Engineer: The starting design is a 115-residue nanobody against a DUF1934 domain-containing protein from Legeriomycetaceae.

Target: MENLITVQGMALLEEGESDVVALVFRILGNAKKEYRNGYYVTSESYSVNGKAHVTVQVVRDNQYRMLVIKCIKGVSEIKRGRISLIGYMSEYDYPNGMLICGQYSEFYTLDTKDKNAVPVGGSAFNNSTQISLVVETVARM

Starting nanobody: EVQLVESGGGLVQAGESLRLSCAASGSIDHVAFAGWYRQPPGKQREGVAAIFFDGDTDYAESVKGRFAISKANAKNTVYLQMNSLRPEDTAVYYCKVARDINQYWGQGTQVTVSS

In silico complex, binder last:
Amino acid sequence: MENLITVQGMALLEEGESDVVALVFRILGNAKKEYRNGYYVTSESYSVNGKAHVTVQVVRDNQYRMLVIKCIKGVSEIKRGRISLIGYMSEYDYPNGMLICGQYSEFYTLDTKDKNAVPVGGSAFNNSTQISLVVETVARM
Amino acid sequence: EVQLVESGGGLVQAGESLRLSCAASGSIDHVAFAGWYRQPPGKQREGVAAIFFDGDTDYAESVKGRFAISKANAKNTVYLQMNSLRPEDTAVYYCKVARDINQYWGQGTQVTVSS
Repeated sequence: MENLITVQGMALLEEGESDVVALVFRILGNAKKEYRNGYYVTSESYSVNGKAHVTVQVVRDNQYRMLVIKCIKGVSEIKRGRISLIGYMSEYDYPNGMLICGQYSEFYTLDTKDKNAVPVGGSAFNNSTQISLVVETVARM
Repeated sequence: EVQLVESGGGLVQAGESLRLSCAASGSIDHVAFAGWYRQPPGKQREGVAAIFFDGDTDYAESVKGRFAISKANAKNTVYLQMNSLRPEDTAVYYCKVARDINQYWGQGTQVTVSS
């Protein structure tokens, strides 16, 4: 059962990276990118000082990398987050990438011939007002 | 498959320094994560220091300014320089490296700081 109201509520209440991770898992669930649909979803964080670099990996059948998600604390970290996400996609051959904080998301695709990750046009979203578009975008990945 | 072997632990007096090494059996260039954790006697394992994919670092508040993590890619080794050691730093120290979805842990090395 999809619950877009709950996902919107999490976006409005965002604080810190742990709240963003909960939002990410709600988005993935609504996009059907979860274990029961053949997806291996992992997250990695180092949270001792609250300065966690959180990366969520979405992999189908434990070998086909589909989407890597870089979670950031807020819009002040967008520039550094973009650089990190683009490099990660190229290093590990993720065809799709997402940069997200509580109120903002944007998407990237990887040209596997050149290994260049480029932004998806028209895919910078306000999570509070455009969450269904965010879910639809993830679902297509 | 990456194997990690820690070394450099031992018994030291408060105020002294130790340098821990974590030798990896393969490349540690562009790892998603390299870090040190510790488990004090009777307590849960806790994070100590980390280097992330983008080269940013983070430290537990209790060790900031005393410990420094570094990575020598040419030697496939992660280091933890521990200065001004205190008895409460006594723990088994573990190295962790992640290459995307694959995570690897070392066996641990004992650090004991006597007062």

How does it sit?

Analyst: Every structure and outcome here is a computer prediction rather than a measurement, and numbering is sequential along each chain. The binder's His30, Ala32 and Phe53 meet a target helix carrying Tyr88, Glu91 and Tyr92. Its Phe33, Phe52 and nearby framework gather around Tyr46 in a target loop. In CDR3, Asp100 forms a salt bridge with the target's Arg65 and hydrogen bonds to Tyr88 and Tyr94, while Ile101 rests on a strand.

Engineer: In CDR1, Phe33 lies against the target's Tyr46. With Phe33 to Lys, is binding tightened or loosened?

Analyst: Greatly loosened, by the look of the prediction. The variant has no reliable placement on the target. A flexible, charged chain is probably a poor substitute for a ring against tyrosine.

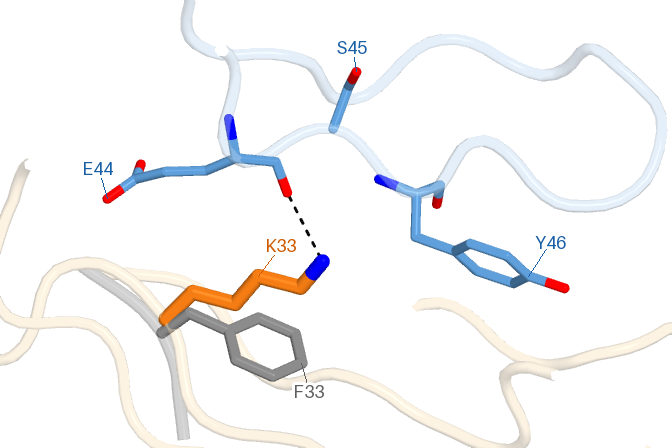
Phe33 to Lys near target Glu44, Ser45 and Tyr46, with the old side chain gray, the new one orange and target residues blue. Each close-up shows one of several predicted models, with close polar atoms joined by dashes; the text counts only contacts that most of the models share.

Engineer: Ile101 contacts the target's Gln57 and Val59. Suppose Ile101 to Lys were introduced. What would happen?

Analyst: Predicted binding would weaken sharply, leaving the docking uncertain. Lysine likely brings an unwelcome charge to a hydrophobic contact near the target's Arg65.

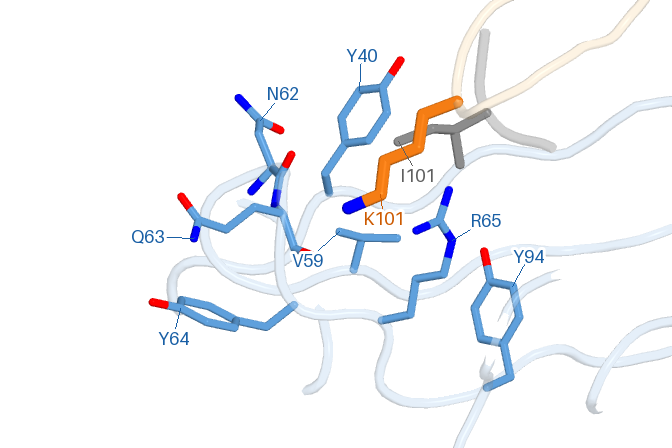
Ile101 to Lys, overlaid on the parent's pose, near target Val59, Arg65 and Tyr94.

Engineer: Phe53, in CDR2, covers the target's Gly87, Tyr88, Glu91 and Tyr92. Up, down or flat after Phe53 to Ile?

Analyst: Down, in the model. Isoleucine reaches only Ser84 and Tyr88 on that helix, and the binder's Ile101 loses the target's Val59. A branched chain seems unable to cover as much helix as a flat ring.

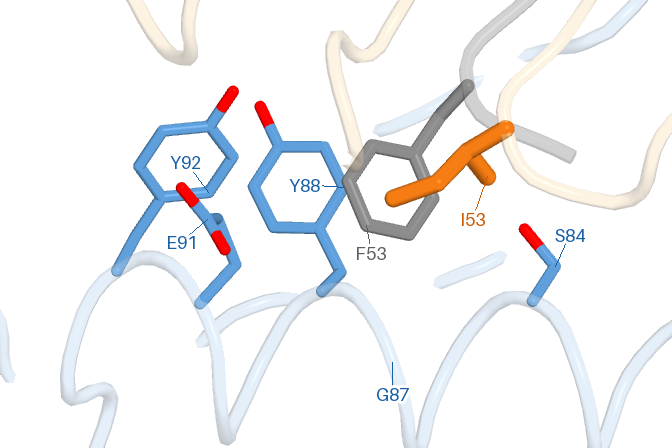
Phe53 to Ile beside target Ser84, Gly87, Tyr88, Glu91 and Tyr92.

Engineer: Back to Ile101, on the target's Gln57 and Val59. Hypothetically, would Ile101 to Gly make the binder worse or better?

Analyst: Much worse, as predicted, with no dependable binding arrangement. Glycine removes the side chain and frees the backbone. Together with lysine, this suggests the spot needs nonpolar bulk.

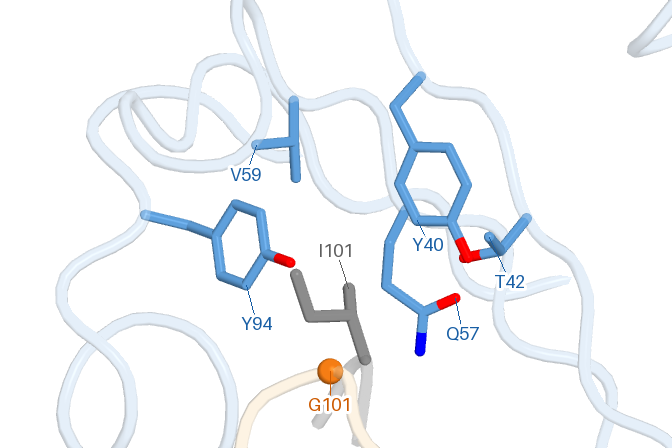
Ile101 to Gly, overlaid on the parent's pose, near target Gln57 and Val59.

Engineer: Phe52, in CDR2, leans on the target's Tyr46 and His53. Does Phe52 to Ser tighten or loosen binding?

Analyst: It is predicted to loosen it, and the model cannot settle on a pose. Serine may give up the ring's contacts without supplying anything in exchange.

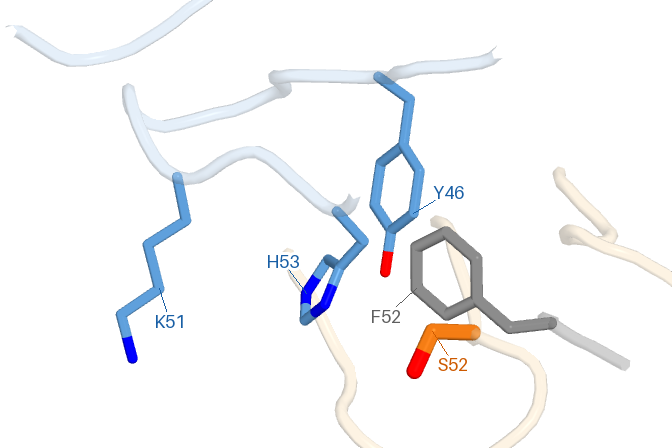
Phe52 to Ser near target Tyr46, Lys51 and His53.

Engineer: Tyr59, in CDR2, only grazes the target's Asn49. Suppose we had Tyr59 to Trp?

Analyst: Probably little change in computed binding. Tryptophan just brushes the target's Val48 and Asn49, so the larger ring apparently finds little to bury at this edge.

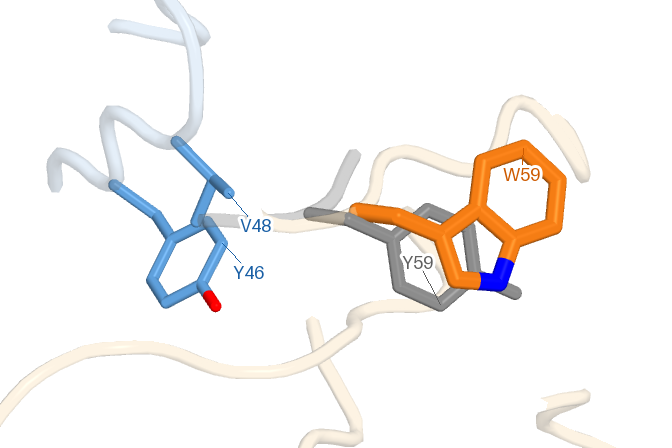
Tyr59 to Trp near target Tyr46 and Val48.

Engineer: Asp54, in CDR2, makes glancing contact with the target's Arg80 and Ser84. Up, down or flat after Asp54 to Ser?

Analyst: Down is the prediction. Serine keeps only a faint touch on Ser84, and the binder's Asp56 loses its hydrogen bond and packing with the target's His53. The negative charge may suit nearby Arg80 or help hold the loop's shape.

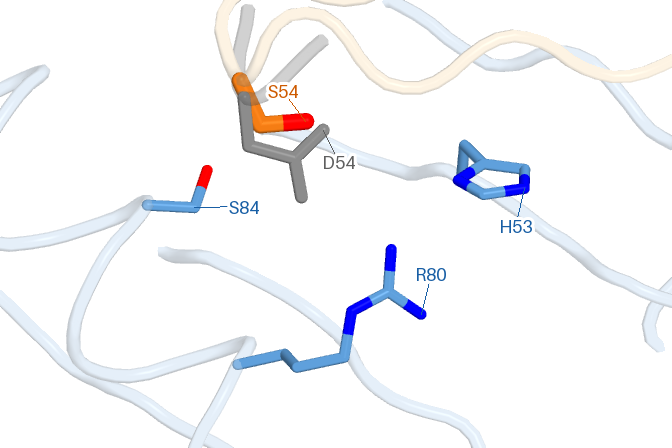
Asp54 to Ser near target His53, Arg80 and Ser84.

Engineer: Thr57, in CDR2, skims the target's Lys51. Would Thr57 to Asp be worse or better?

Analyst: Neither, as modelled. The aspartate makes no lasting contact with the target, so its charge apparently goes unused.

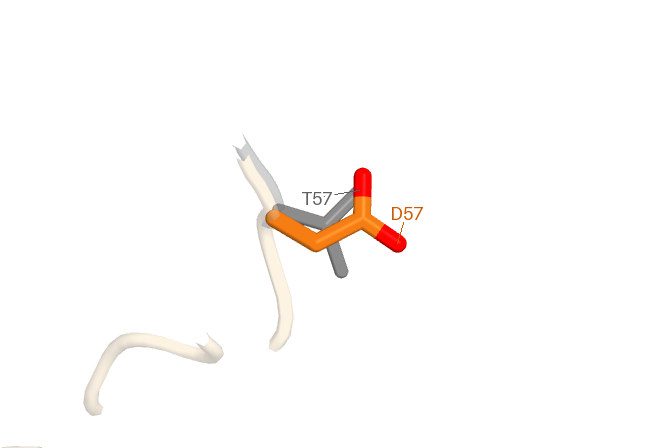
Thr57 to Asp, with no target residue close enough to draw.

Engineer: Next door, Asp56 has a salt bridge to the target's Lys51, and hydrogen bonds and packs with its His53. With Asp56 to Glu, is binding tightened or loosened?

Analyst: Seemingly neither, in the prediction. Glutamate gives up those partners and forms a salt bridge with the target's Arg80. One charge pair plausibly replaces the other.

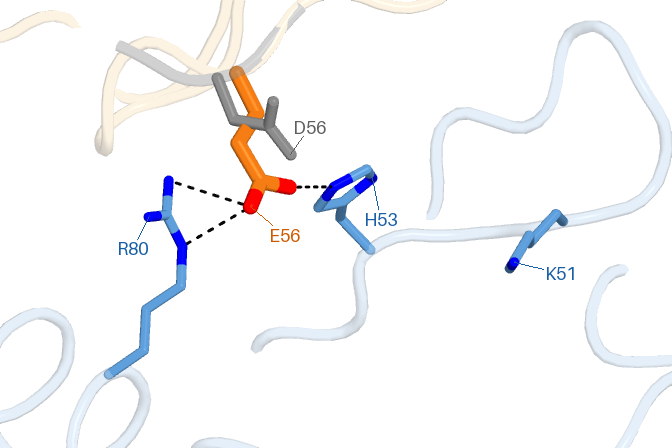
Asp56 to Glu among target Lys51, His53 and Arg80.

Engineer: Suppose Phe53, on the target helix from Gly87 to Tyr92, gained a hydroxyl. What would Phe53 to Tyr do?

Analyst: Binding is expected to weaken. Tyrosine hydrogen bonds to the backbone of the target's Gly87 and still contacts Gly87 and Tyr88, but loses Glu91 and Tyr92. Accommodating the hydroxyl may pull the ring from its seat.

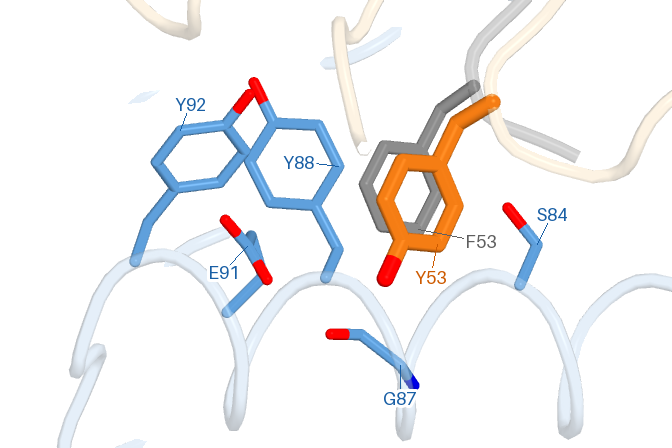
Phe53 to Tyr beside target Gly87, Tyr88, Glu91 and Tyr92.

Engineer: Ala32, in CDR1, sits against the target's Tyr88. Up, down or flat after Ala32 to Leu?

Analyst: Far down, in the model, and no trustworthy complex emerges. The space beside that ring probably fits a methyl group but not a leucine.

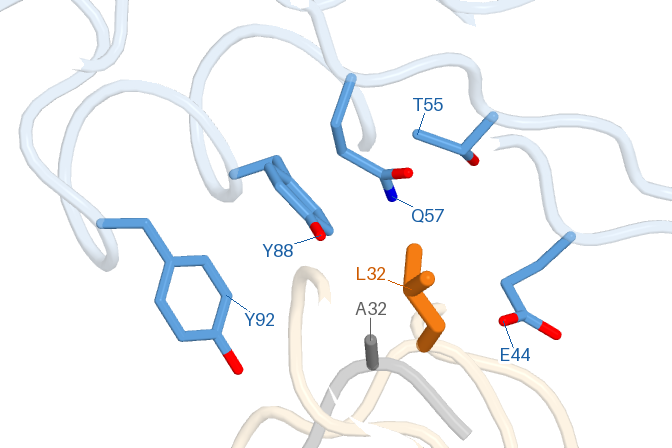
Ala32 to Leu near target Gln57, Tyr88 and Tyr92.

Engineer: Val31, also in CDR1, lightly touches the target's Tyr92. Would Val31 to Pro be worse or better?

Analyst: Better, by prediction, so this variant becomes the parent. Proline's own contact with Tyr92 stays light. The gains are in CDR2, where Thr57 makes a backbone hydrogen bond to the target's Lys51, and Asp58 packs against the target's Asn49 and bonds to its backbone. Proline may stiffen CDR1 and adjust how the binder sits, though the local contacts don't show that.

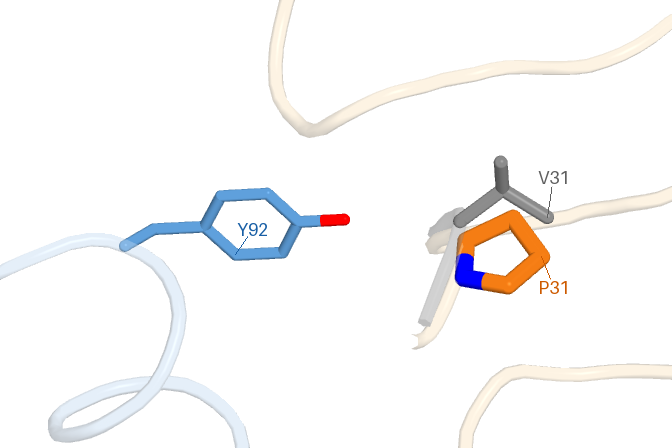
Val31 to Pro beside target Tyr92.

Engineer: On this Pro31 parent, Asp29 in CDR1 just brushes the target's Glu91. Does Asp29 to Glu tighten or loosen binding?

Analyst: Neither, by the look of the model. Glutamate is equally marginal against Glu91, as one might expect when the charge is unchanged at the rim.

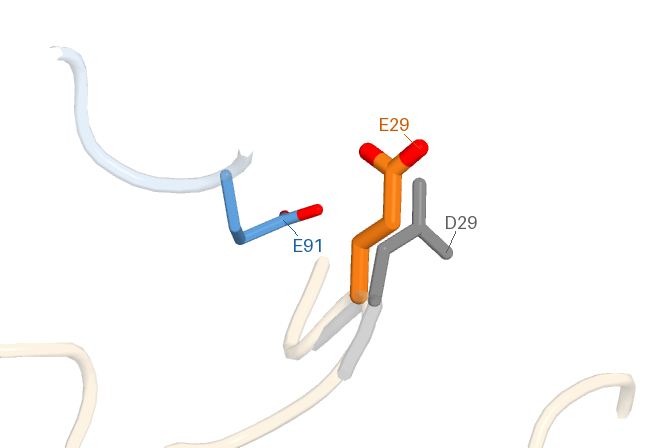
Asp29 to Glu near target Glu91.

Engineer: Phe52 still rests on the target's Tyr46 and His53. Suppose Phe52 to Asp were introduced?

Analyst: Predicted binding would improve greatly, and this becomes the parent, keeping Pro31. Aspartate itself hardly meets the target's Tyr46 and Ala52, but its neighbours shift. The binder's Ala32 gains contact with Tyr46, Phe33 with Ser47, and Asp54 hydrogen bonds to Ser84, while Asp56 lets go of the target's Lys51 and His53.

Removing the ring may allow a closer fit. Size alone is an unlikely explanation, since serine fared worse, so the charge may suit a region lined by the target's Lys51 and Arg80. Serine was tested without Pro31, however, so the comparison is imperfect.

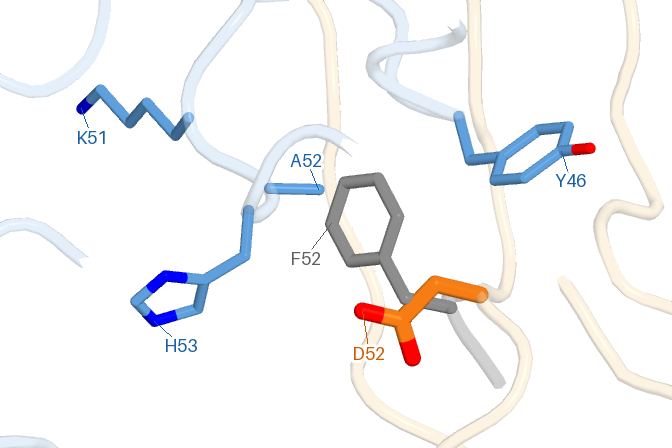
Phe52 to Asp near target Tyr46, Lys51, Ala52 and His53.

Engineer: Phe33 now contacts the target's Tyr46 and Ser47. Up, down or flat after Phe33 to Met?

Analyst: Steeply down, as computed. Methionine only skims the target's Glu44, Ser45 and Tyr46. The binder's Ala50 picks up Tyr46, but Ala32 loses it, Asp100 loses its backbone hydrogen bond to it, and Arg99 loses a salt bridge to the target's Glu91. Hydrophobicity alone seems insufficient, and the rigid ring may organize the surrounding contacts.

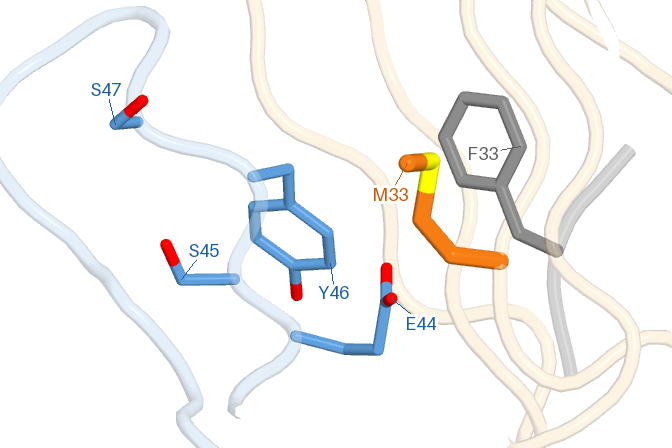
Phe33 to Met beside target Glu44, Ser45, Tyr46 and Ser47.

Engineer: In the parent's CDR3, Arg99 has that salt bridge to the target's Glu91 and lies against its Tyr92. Would Arg99 to Leu be worse or better?

Analyst: Neither better nor worse, the model says. Leucine has only faint contact with the target's Arg65 and Tyr92. The salt bridge appears dispensable, perhaps because water competes for both charges.

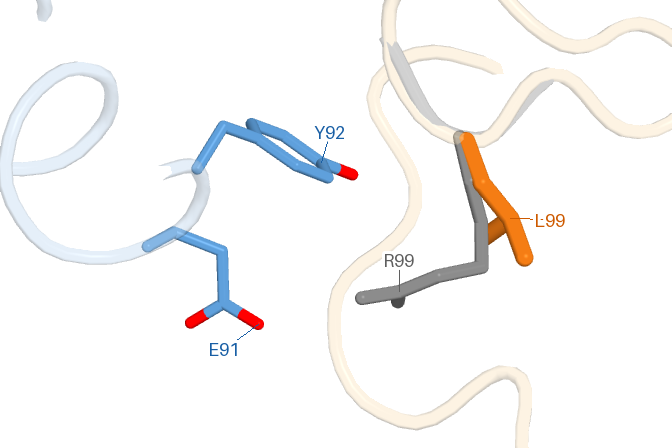
Arg99 to Leu near target Glu91 and Tyr92.

Engineer: Phe53 still spans the target's Gly87, Tyr88, Glu91 and Tyr92. With Pro31 and Asp52 present, does Phe53 to Tyr tighten or loosen binding?

Analyst: Predicted binding loosens greatly. Tyrosine again bonds to the backbone of Gly87, keeping the other helix contacts except Tyr92. The binder's Ala32, Phe33 and Asp58 also lose their packing on the target's Tyr46, Ser47 and Asn49, respectively. The hydroxyl seems to disturb the fit well beyond its own site.

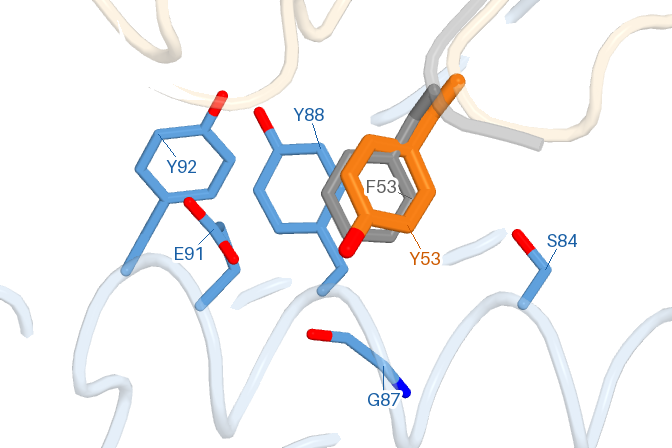
Phe53 to Tyr in the Pro31 and Asp52 background, beside target Gly87, Tyr88, Glu91 and Tyr92.

Engineer: Ala32 now touches the target's Tyr46 and Tyr88, with a backbone hydrogen bond to its Tyr92. Suppose Ala32 to Leu were made here?

Analyst: Binding is expected to weaken sharply, again without a credible docked structure. Crowding among the tyrosines is the likely cause.

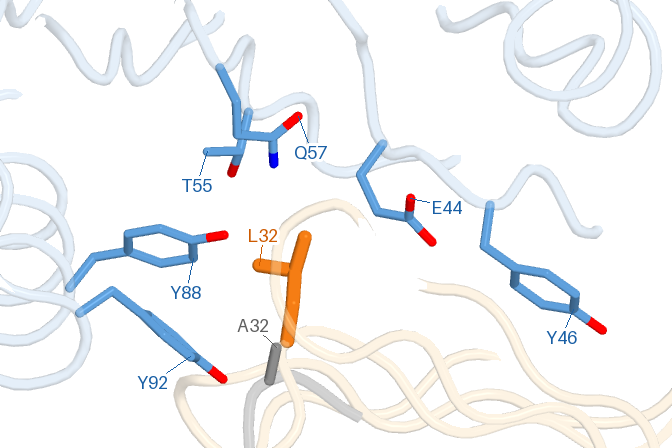
Ala32 to Leu in the Pro31 and Asp52 background, near target Tyr46, Tyr88 and Tyr92.

Engineer: Which design comes out best overall?

Analyst: The one carrying Val31 to Pro and Phe52 to Asp. It is predicted to bind far better than the start, with a confidently modelled interface.

Final nanobody: EVQLVESGGGLVQAGESLRLSCAASGSIDHPAFAGWYRQPPGKQREGVAAIDFDGDTDYAESVKGRFAISKANAKNTVYLQMNSLRPEDTAVYYCKVARDINQYWGQGTQVTVSS

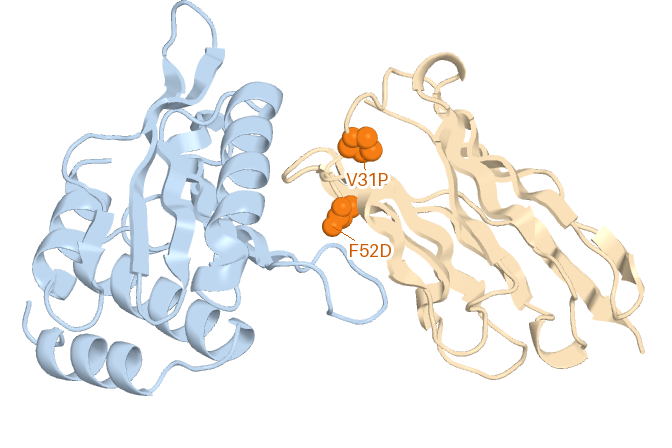
The final complex, with the target pale blue, the binder pale orange and the changed side chains as orange spheres.

Engineer: So what does this target want from a binder?

Analyst: The predictions favor a close fit around the target's Tyr46, Tyr88 and Tyr92. On the binder, that means phenylalanine at 33 and 53, a small alanine at 32, and nonpolar isoleucine at 101 against the target's Gln57 and Val59. They favor proline at 31 and aspartate at 52 and 54, probably in part for how these position the loops. The binder's Asp56 ends up paired with the target's Arg80, Asp58 bonds to the backbone of its Val48 and Asn49, and Asp100 engages its Arg65, Tyr88 and Tyr94, though 58 and 100 are untested.

Binder positions 29, 56, 57, 59 and 99 tolerate the one substitution tried at each. The predictions argue against bulk at 32, flexible chains at 33, isoleucine or tyrosine at 53, serine at 52 or 54, and lysine or glycine at 101.